Antibody Fv mutants against a NIPSNAP domain-containing protein

The surface this antibody covers on its target, a NIPSNAP domain-containing protein from an Actinomycetes bacterium, combines helices rich in alanine and aromatic residues with neighbouring strands and a polar edge. Nothing here is measured: every structure and every outcome is a computed prediction.

Target sequence: MAQVWEVWKCDAYEKTTDADARTRLKDFVKDLRVATGAEVKVMSGWYGEDSSFVILVQHGSFEDFGKSAAKIFSDKNWESQNAERQKNPKIQWKSGGTWVEEEI

Starting Fv: VH: QVQLVQSGAEVKKPGSSVKVSCEASGVRFRTLLLSWVRQAPGQGLEWMGGIYVIADITNYAQKFQGRVTITADGLTSTVYMELSRLRSEDTAVYFCARDNGGIFSPERYFDIWGQGTMVTVSA VL: DIQMTQSPSSLSASVGDRVTITCRASQSVYNNLNWYQQKPGKAPSLLIFSANRLESGVPSRFSGSGSGTDFTLTISSLQPEDFATYYCQQMTLKTSTFGQGTKVEIK

Structure prediction before any mutation:
């Protein structure tokens, strides 16, 4: 079955240290894992990339992606957790999208 | 590039229903988050509801609960909005719009809009 | 339910003027506030998202500011093509609310 990925790029917020940004991402990813049950990875840009961080959310299929979406939609804590983080932003969100693994 | 193309104008009698279509291209349809927004003549924008296609999740504004139904057809890459028990106050332009935030992102906005569908309700 | 109130409802200004439009939410929406431009007979188009992020292709004379309940859209030097109605919007995964709109007319 084809794997489905959500891929999100972001930077440290204006006047935010890399340390503070990493701490905030750890908190965000913890909440995301709880809300979805999905596998989440975070990567740092090194060469040729203009974003500091990439968040990768992996789903085993479109069906699994749909289940994760439904969990987020019904989760009572997700929106309030994000609202709390937005009181003192540390992450500048950039582009995101959904990718499907090709069998090549 | 993503495009949203809507069905043509409609004239309806009070008490009837209207079903407006929004055909999506340039996007994997199953990943689409789409909303319907209406605008009565000379008035502002009013959100009616939306659909996340892959999860088959719909959500409706309280004002329209029970009168609006949003559905998706993956074979034709088309989302439909049906509004029932029409009244003259339902005369408006109806837009579909894509939510480009993704379901997991905290940032949400409408980046792509359909051209609008005029629905006129008159006796 | 969150209510969004724009001010003013309409304004007239000359080319080159600095124009300021405000939007007030009935409760905090943090930075989840978007601005749209709508020209007569057209669909709305996105100008600014997340309070202060300029959409691609939007001229730099447009800017947004604010957080919480009070937000501002600024046009630093009004141009003839900026004749339009402007809407603020709060948006979550489950709901969306627009302000009533501000019509900008060029003198």

Numbering runs sequentially along each chain, without an antibody numbering scheme. Binder residues are marked heavy-chain or light-chain, and unmarked residues are the target's. At the start, heavy-chain CDR-H2 lies along the target helix bearing F62, F65, A69 and F73. CDR-H3 reaches between helices and strands, while the light chain meets F73, Q86, K87 and Q92. Each mutant is made from and compared with the baseline, the best design so far.

1. Heavy-chain P106W, compared with the starting baseline, produces about equivalent predicted binding. The CDR-H3 proline rests against target N82 and W93, and tryptophan extends that reach to F28 and Q86. Nearby, heavy-chain F104 exchanges E6, T36 and F65 for F28 and W78. The larger ring may simply redistribute the loop's packing. The baseline stays.

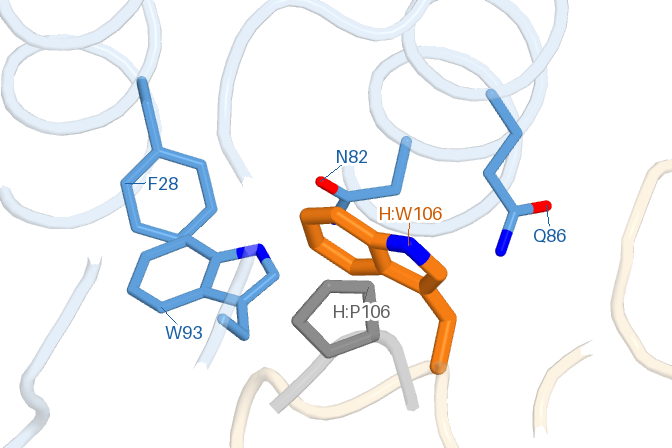
Heavy-chain P106W with target F28, N82, Q86 and W93, showing the old side chain in gray, the new one in orange and target residues in blue. Throughout, dashed lines are the polar contacts of just the one model drawn; only those that persist from model to model count as bonds in the text.

2. Summary for heavy-chain G101F + light-chain R53G: a roughly neutral change in the prediction. In CDR-H3, glycine only grazes target W8, whereas phenylalanine lies against G96. In CDR-L2, removing the arginine side chain gives up the contact with Q92. The effects could be small or could cancel, and neither mutation is kept.

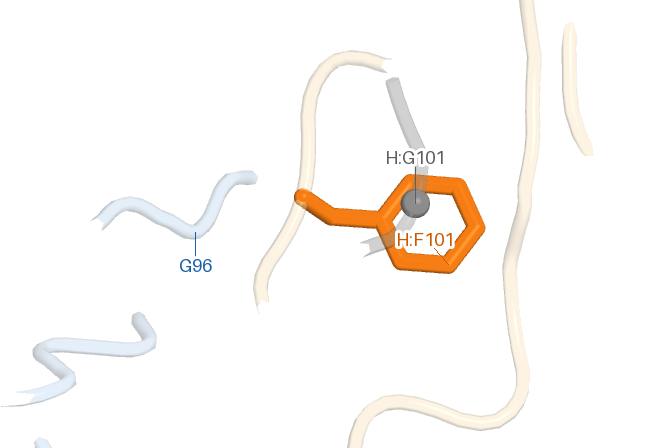
Heavy-chain G101F beside target G96.

3. Against the target, the heavy-chain I57K mutant is predicted to perform better than the baseline. Both side chains at this CDR-H2 position meet A70 and F73. Heavy-chain A55 gains A69 and heavy-chain P106 gains Q86, while heavy-chain I54 and F104 lose some packing. Lysine can lay its methylenes against a helix with its charge in water, which may suit this spot, though the contacts give no clear explanation. This becomes the baseline.

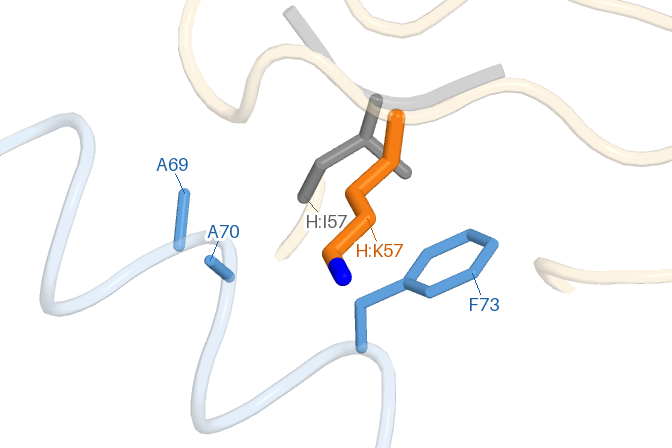
Heavy-chain I57K with target A69, A70 and F73.

4. Entry for light-chain Y30N + N32S: essentially no predicted change from the baseline. In CDR-L1, asparagine keeps the tyrosine's contacts with target Q86 and K87 and replaces packing against A83 with a hydrogen bond to its backbone. Serine preserves the hydrogen bond from light-chain position 32 to Q86. Small polar residues seem sufficient at this edge, but the pair is not carried forward.

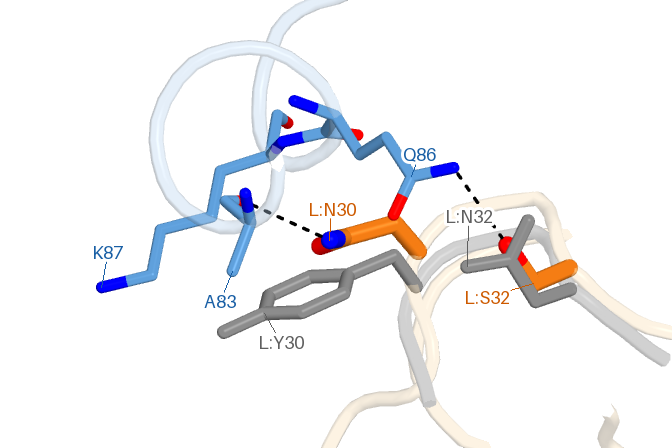
Light-chain Y30N + N32S with target A83, Q86 and K87.

5. When light-chain N31F goes into the binder, predicted affinity holds about level. The CDR-L1 asparagine hardly reaches target Y13, while phenylalanine settles against P89. Heavy-chain F104 picks up T36 and H59, and heavy-chain P106 leaves Q86. Aromatic rings often pack well on proline, but this contact brings no evident net benefit. The baseline is unchanged.

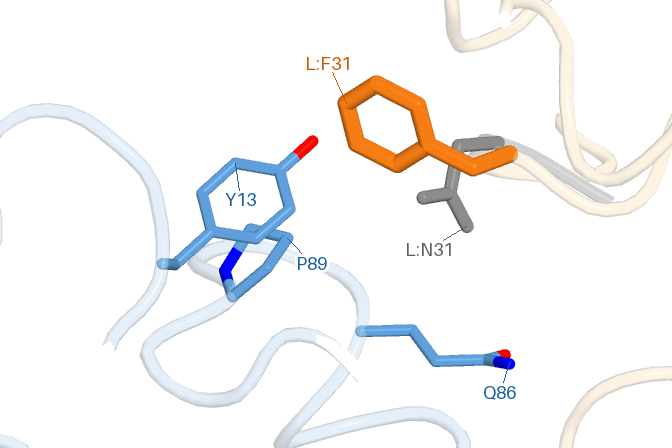
Light-chain N31F with target Y13, Q86 and P89.

6. Heavy-chain T58Y + light-chain R53Q gives modelled binding comparable to the baseline's. The CDR-H2 residue only brushes target F73, whether threonine or tyrosine, and glutamine meets Q92 as arginine does. A salt bridge from heavy-chain R28 to E102 appears among other shifts. The Q92 contact apparently needs no positive charge. Neither mutation is retained.

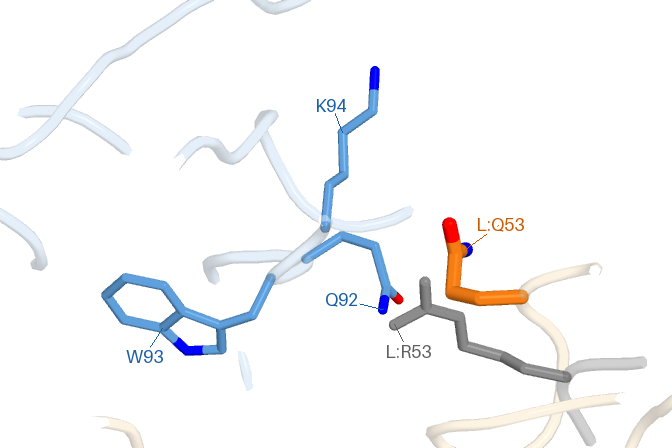
Light-chain R53Q with target Q92, W93 and K94.

7. Summary for heavy-chain F104Y: a predicted improvement. The CDR-H3 phenylalanine sits among target E6, L32, F65 and I72, where helices meet strands. Tyrosine keeps these partners, adds W8, T36, V57 and H59, and hydrogen-bonds to H59 and S68. The backbone of heavy-chain P106 also bonds to Q86. The likely reason is that this largely hydrophobic pocket contains polar groups that a hydroxyl can satisfy while the ring stays packed. The mutation joins the baseline.

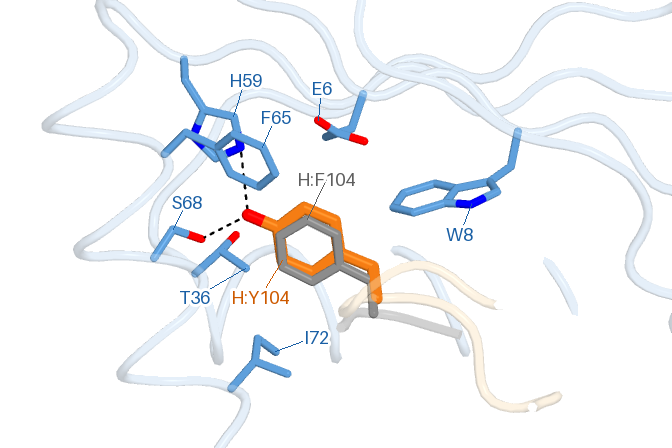
Heavy-chain F104Y with target E6, W8, T36, H59, F65, S68 and I72.

8. Against the target, heavy-chain Y52N + light-chain N32K is expected to perform worse than the baseline. In CDR-H2, asparagine nearly loses the tyrosine's contact with target F73. In CDR-L1, lysine touches Q86 without the former hydrogen bond. The bonds from heavy-chain Y104 to S68 and heavy-chain P106 to Q86 also disappear. Lost aromatic packing and lost polar pairing are both plausible causes, and the pair is discarded.

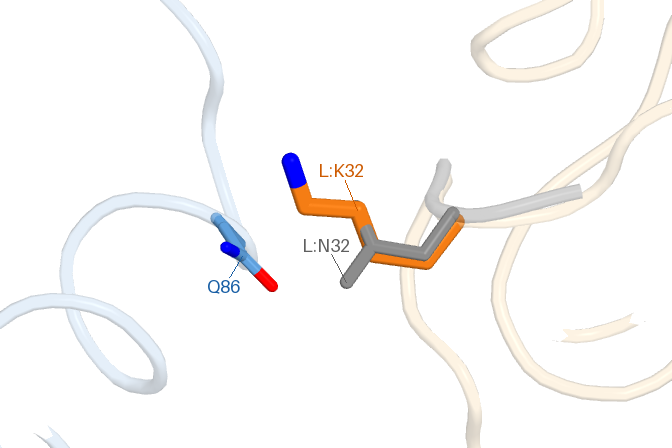
Light-chain N32K beside target Q86.

9. Entry for heavy-chain K57Y + E107Q: a predicted regression from the baseline. Tyrosine keeps target F73 but loses A70, and glutamine in CDR-H3 meets W93 just as glutamate does. Heavy-chain N59 and light-chain K94 stop packing against F73, although heavy-chain A55 gains it. A rigid ring may disturb the residues gathered around F73, but the glutamine could also contribute. Both mutations are dropped.

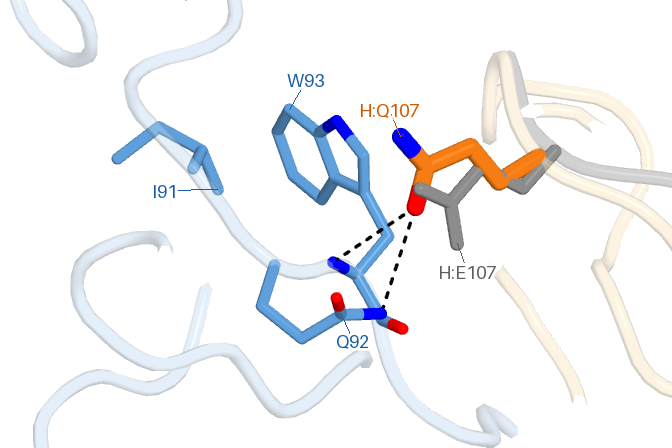
Heavy-chain E107Q with target I91, Q92 and W93.

10. With heavy-chain A55V in the binder, predicted affinity falls. Valine meets the same target residues as alanine, A69 and A70, but heavy-chain K57 loses A70. CDR-H2 approaches a flat stretch of helix here, so a branched side chain probably has little room and displaces its neighbour. The baseline keeps alanine.

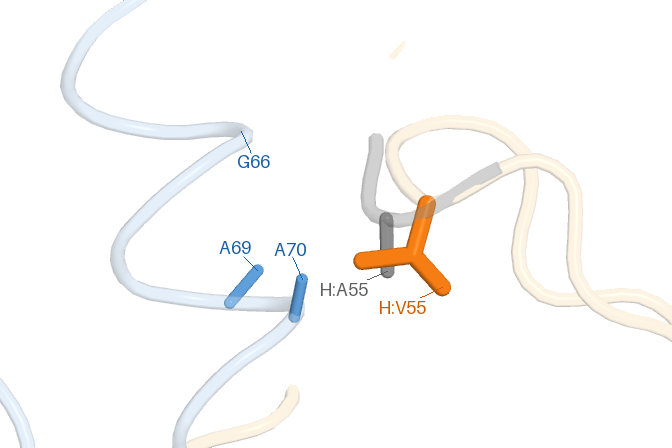
Heavy-chain A55V with target G66, A69 and A70.

11. Light-chain N31L + K94S produces predicted binding much like the baseline's. Leucine trades the asparagine's hydrogen bond to target Y13, present in this baseline, for packing against Y13 and P89. In CDR-L3, serine gives up the lysine's packing and backbone hydrogen bond at F73 and its salt bridge with E79, but also removes a positive charge near K76. That relief, with added heavy-chain packing along the helix, may offset the losses. The pair is set aside.

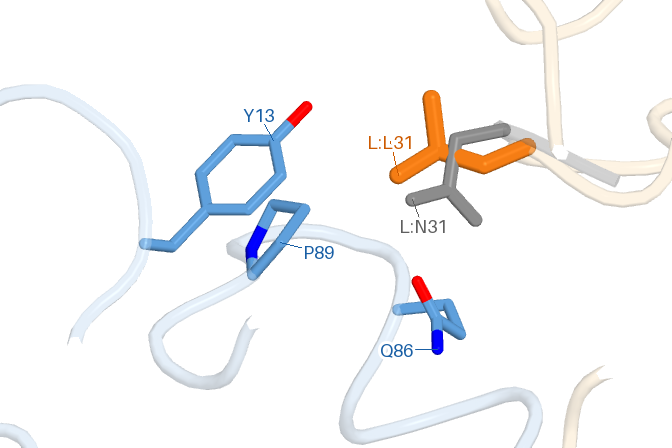
Light-chain N31L with target Y13, Q86 and P89.

12. Summary for heavy-chain T31V + S105V: an improvement in computed binding. The CDR-H1 valine keeps target T98 and adds F65. In CDR-H3, serine scarcely reaches W8 and W93, whereas valine packs against both. Heavy-chain Y104 cedes W8, and heavy-chain P106 loses its bond to Q86. Each mutation puts a compact hydrophobic group in place of a hydroxyl-bearing side chain beside aromatic rings, so either or both may help. They enter the baseline together.

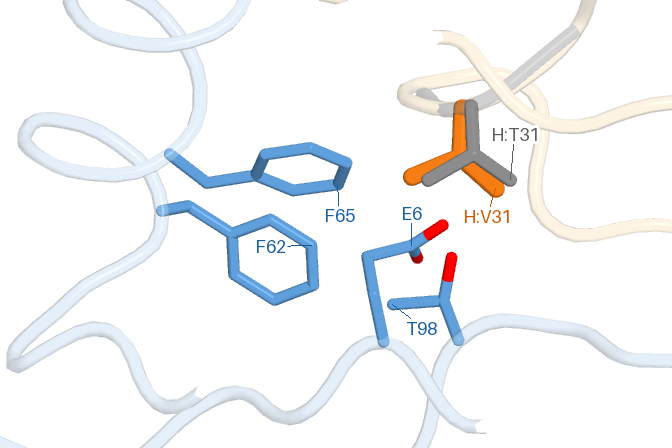
Heavy-chain T31V with target E6, F62, F65 and T98.

13. Against the target, the heavy-chain P106L + light-chain R53Q mutant is predicted to perform worse than the baseline. Leucine leaves target W93 for N82 and Q86, and heavy-chain Y104 loses its bond to S68. Glutamine retains Q92 and removes a like charge near target K94. Since light-chain R53Q is tolerated in mutant 6, suspicion falls on the leucine, without proof. Tryptophan in mutant 1 keeps W93, so that contact may matter more than proline itself. The baseline stands.

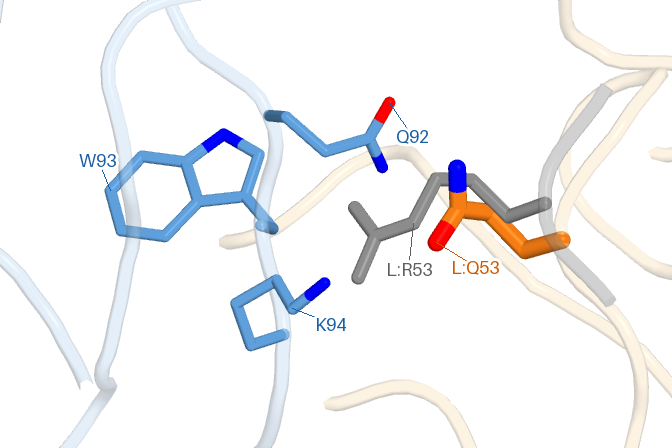
Light-chain R53Q with target Q92, W93 and K94.

14. Entry for heavy-chain Y52R + V105L: a large predicted regression from the baseline. Arginine still meets target F73, and leucine still meets W8 and W93. However, heavy-chain P106 shifts from W93 to Q86, light-chain L93 loses F73, and light-chain K94 loses its bond to the F73 backbone. Leucine may crowd the tryptophans, or arginine may unsettle the F73 cluster, and the pair cannot separate these possibilities. Neither is kept.

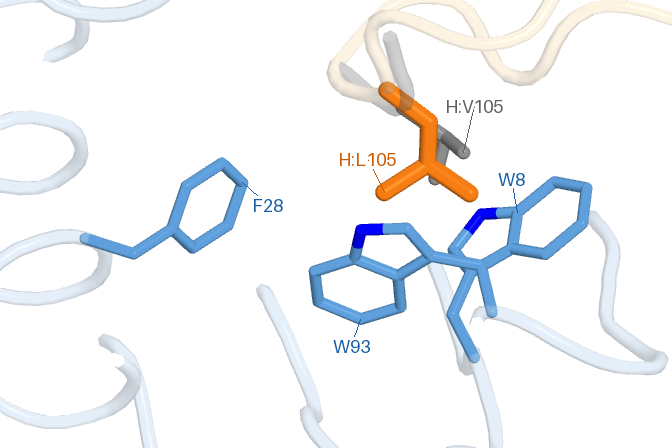
Heavy-chain V105L with target W8, F28 and W93.

15. When heavy-chain L33S is introduced, expected affinity holds roughly steady. Neither leucine nor serine at this CDR-H1 position makes a lasting contact with the target, which fits the lack of a clear effect. The baseline keeps leucine.

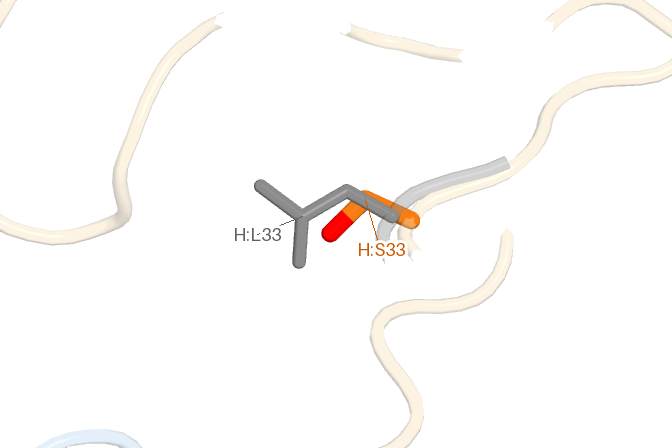
Heavy-chain L33S, with no target residue close enough to be drawn.

16. Heavy-chain D99I + E107K, compared with the baseline, produces tighter predicted binding. The first of these CDR-H3 positions has no stable target contact before or after. Lysine keeps the glutamate's contact with W93 and adds target K94, despite their like charges. Heavy-chain V31 gains F62 and heavy-chain A55 gains A70 and F73, while heavy-chain Y104 loses its bond to S68. Replacing the acidic residues may change how the loop sits, but the contacts do not show which mutation matters. Both are carried forward.

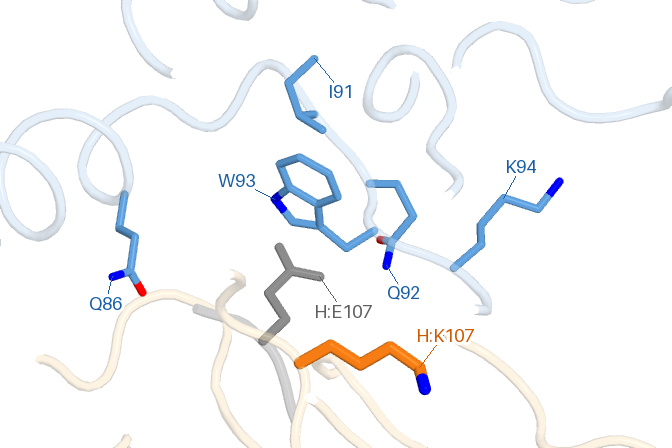
Heavy-chain E107K with target Q86, I91, Q92, W93 and K94.

Mutant 16 is the best design overall, carrying heavy-chain T31V + I57K + D99I + F104Y + S105V + E107K with an unchanged light chain. It is predicted to bind far better than the starting Fv, and its modelled interface is confident.

Final Fv: VH: QVQLVQSGAEVKKPGSSVKVSCEASGVRFRVLLLSWVRQAPGQGLEWMGGIYVIADKTNYAQKFQGRVTITADGLTSTVYMELSRLRSEDTAVYFCARINGGIYVPKRYFDIWGQGTMVTVSA VL: DIQMTQSPSSLSASVGDRVTITCRASQSVYNNLNWYQQKPGKAPSLLIFSANRLESGVPSRFSGSGSGTDFTLTISSLQPEDFATYYCQQMTLKTSTFGQGTKVEIK

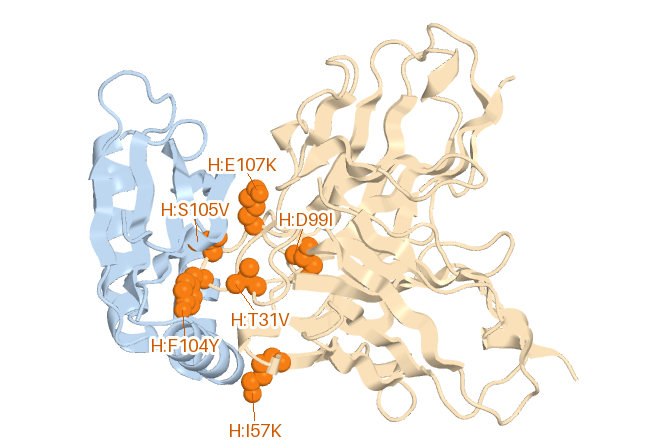
The final complex, with the target in pale blue, the binder in pale orange and side chains that differ from the start as orange spheres.

The predictions favor a tyrosine at heavy-chain position 104, with its ring among target L32, V57, F65 and I72 and its hydroxyl able to pair with H59. Along the helix from F62 to F73, they favor a small alanine at heavy-chain 55 and a flexible lysine at heavy-chain 57. Target F73 is a shared anchor, held by these residues together with heavy-chain Y52 and I103 and light-chain L93 and K94.

Compact hydrophobic side chains suit the other aromatic patches, with valine at heavy-chain 31 by F62 and T98, valine at heavy-chain 105 against W8 and W93, and heavy-chain 106 staying on W93. The valines are supported only as a pair, as are heavy-chain I99 and K107. The light chain tolerates more variety, and both asparagine and serine at its position 32 can hydrogen-bond to Q86.

The clearest change to avoid is branched bulk at heavy-chain 55. Paired mutations also counsel caution about replacing heavy-chain Y52, putting a ring at heavy-chain 57, placing leucine at heavy-chain 105 or 106, or using lysine at light-chain 32. Extra contacts at the edges bring no clear predicted gain, and the models favor side chains that fit the central pocket and helix without displacing their neighbours.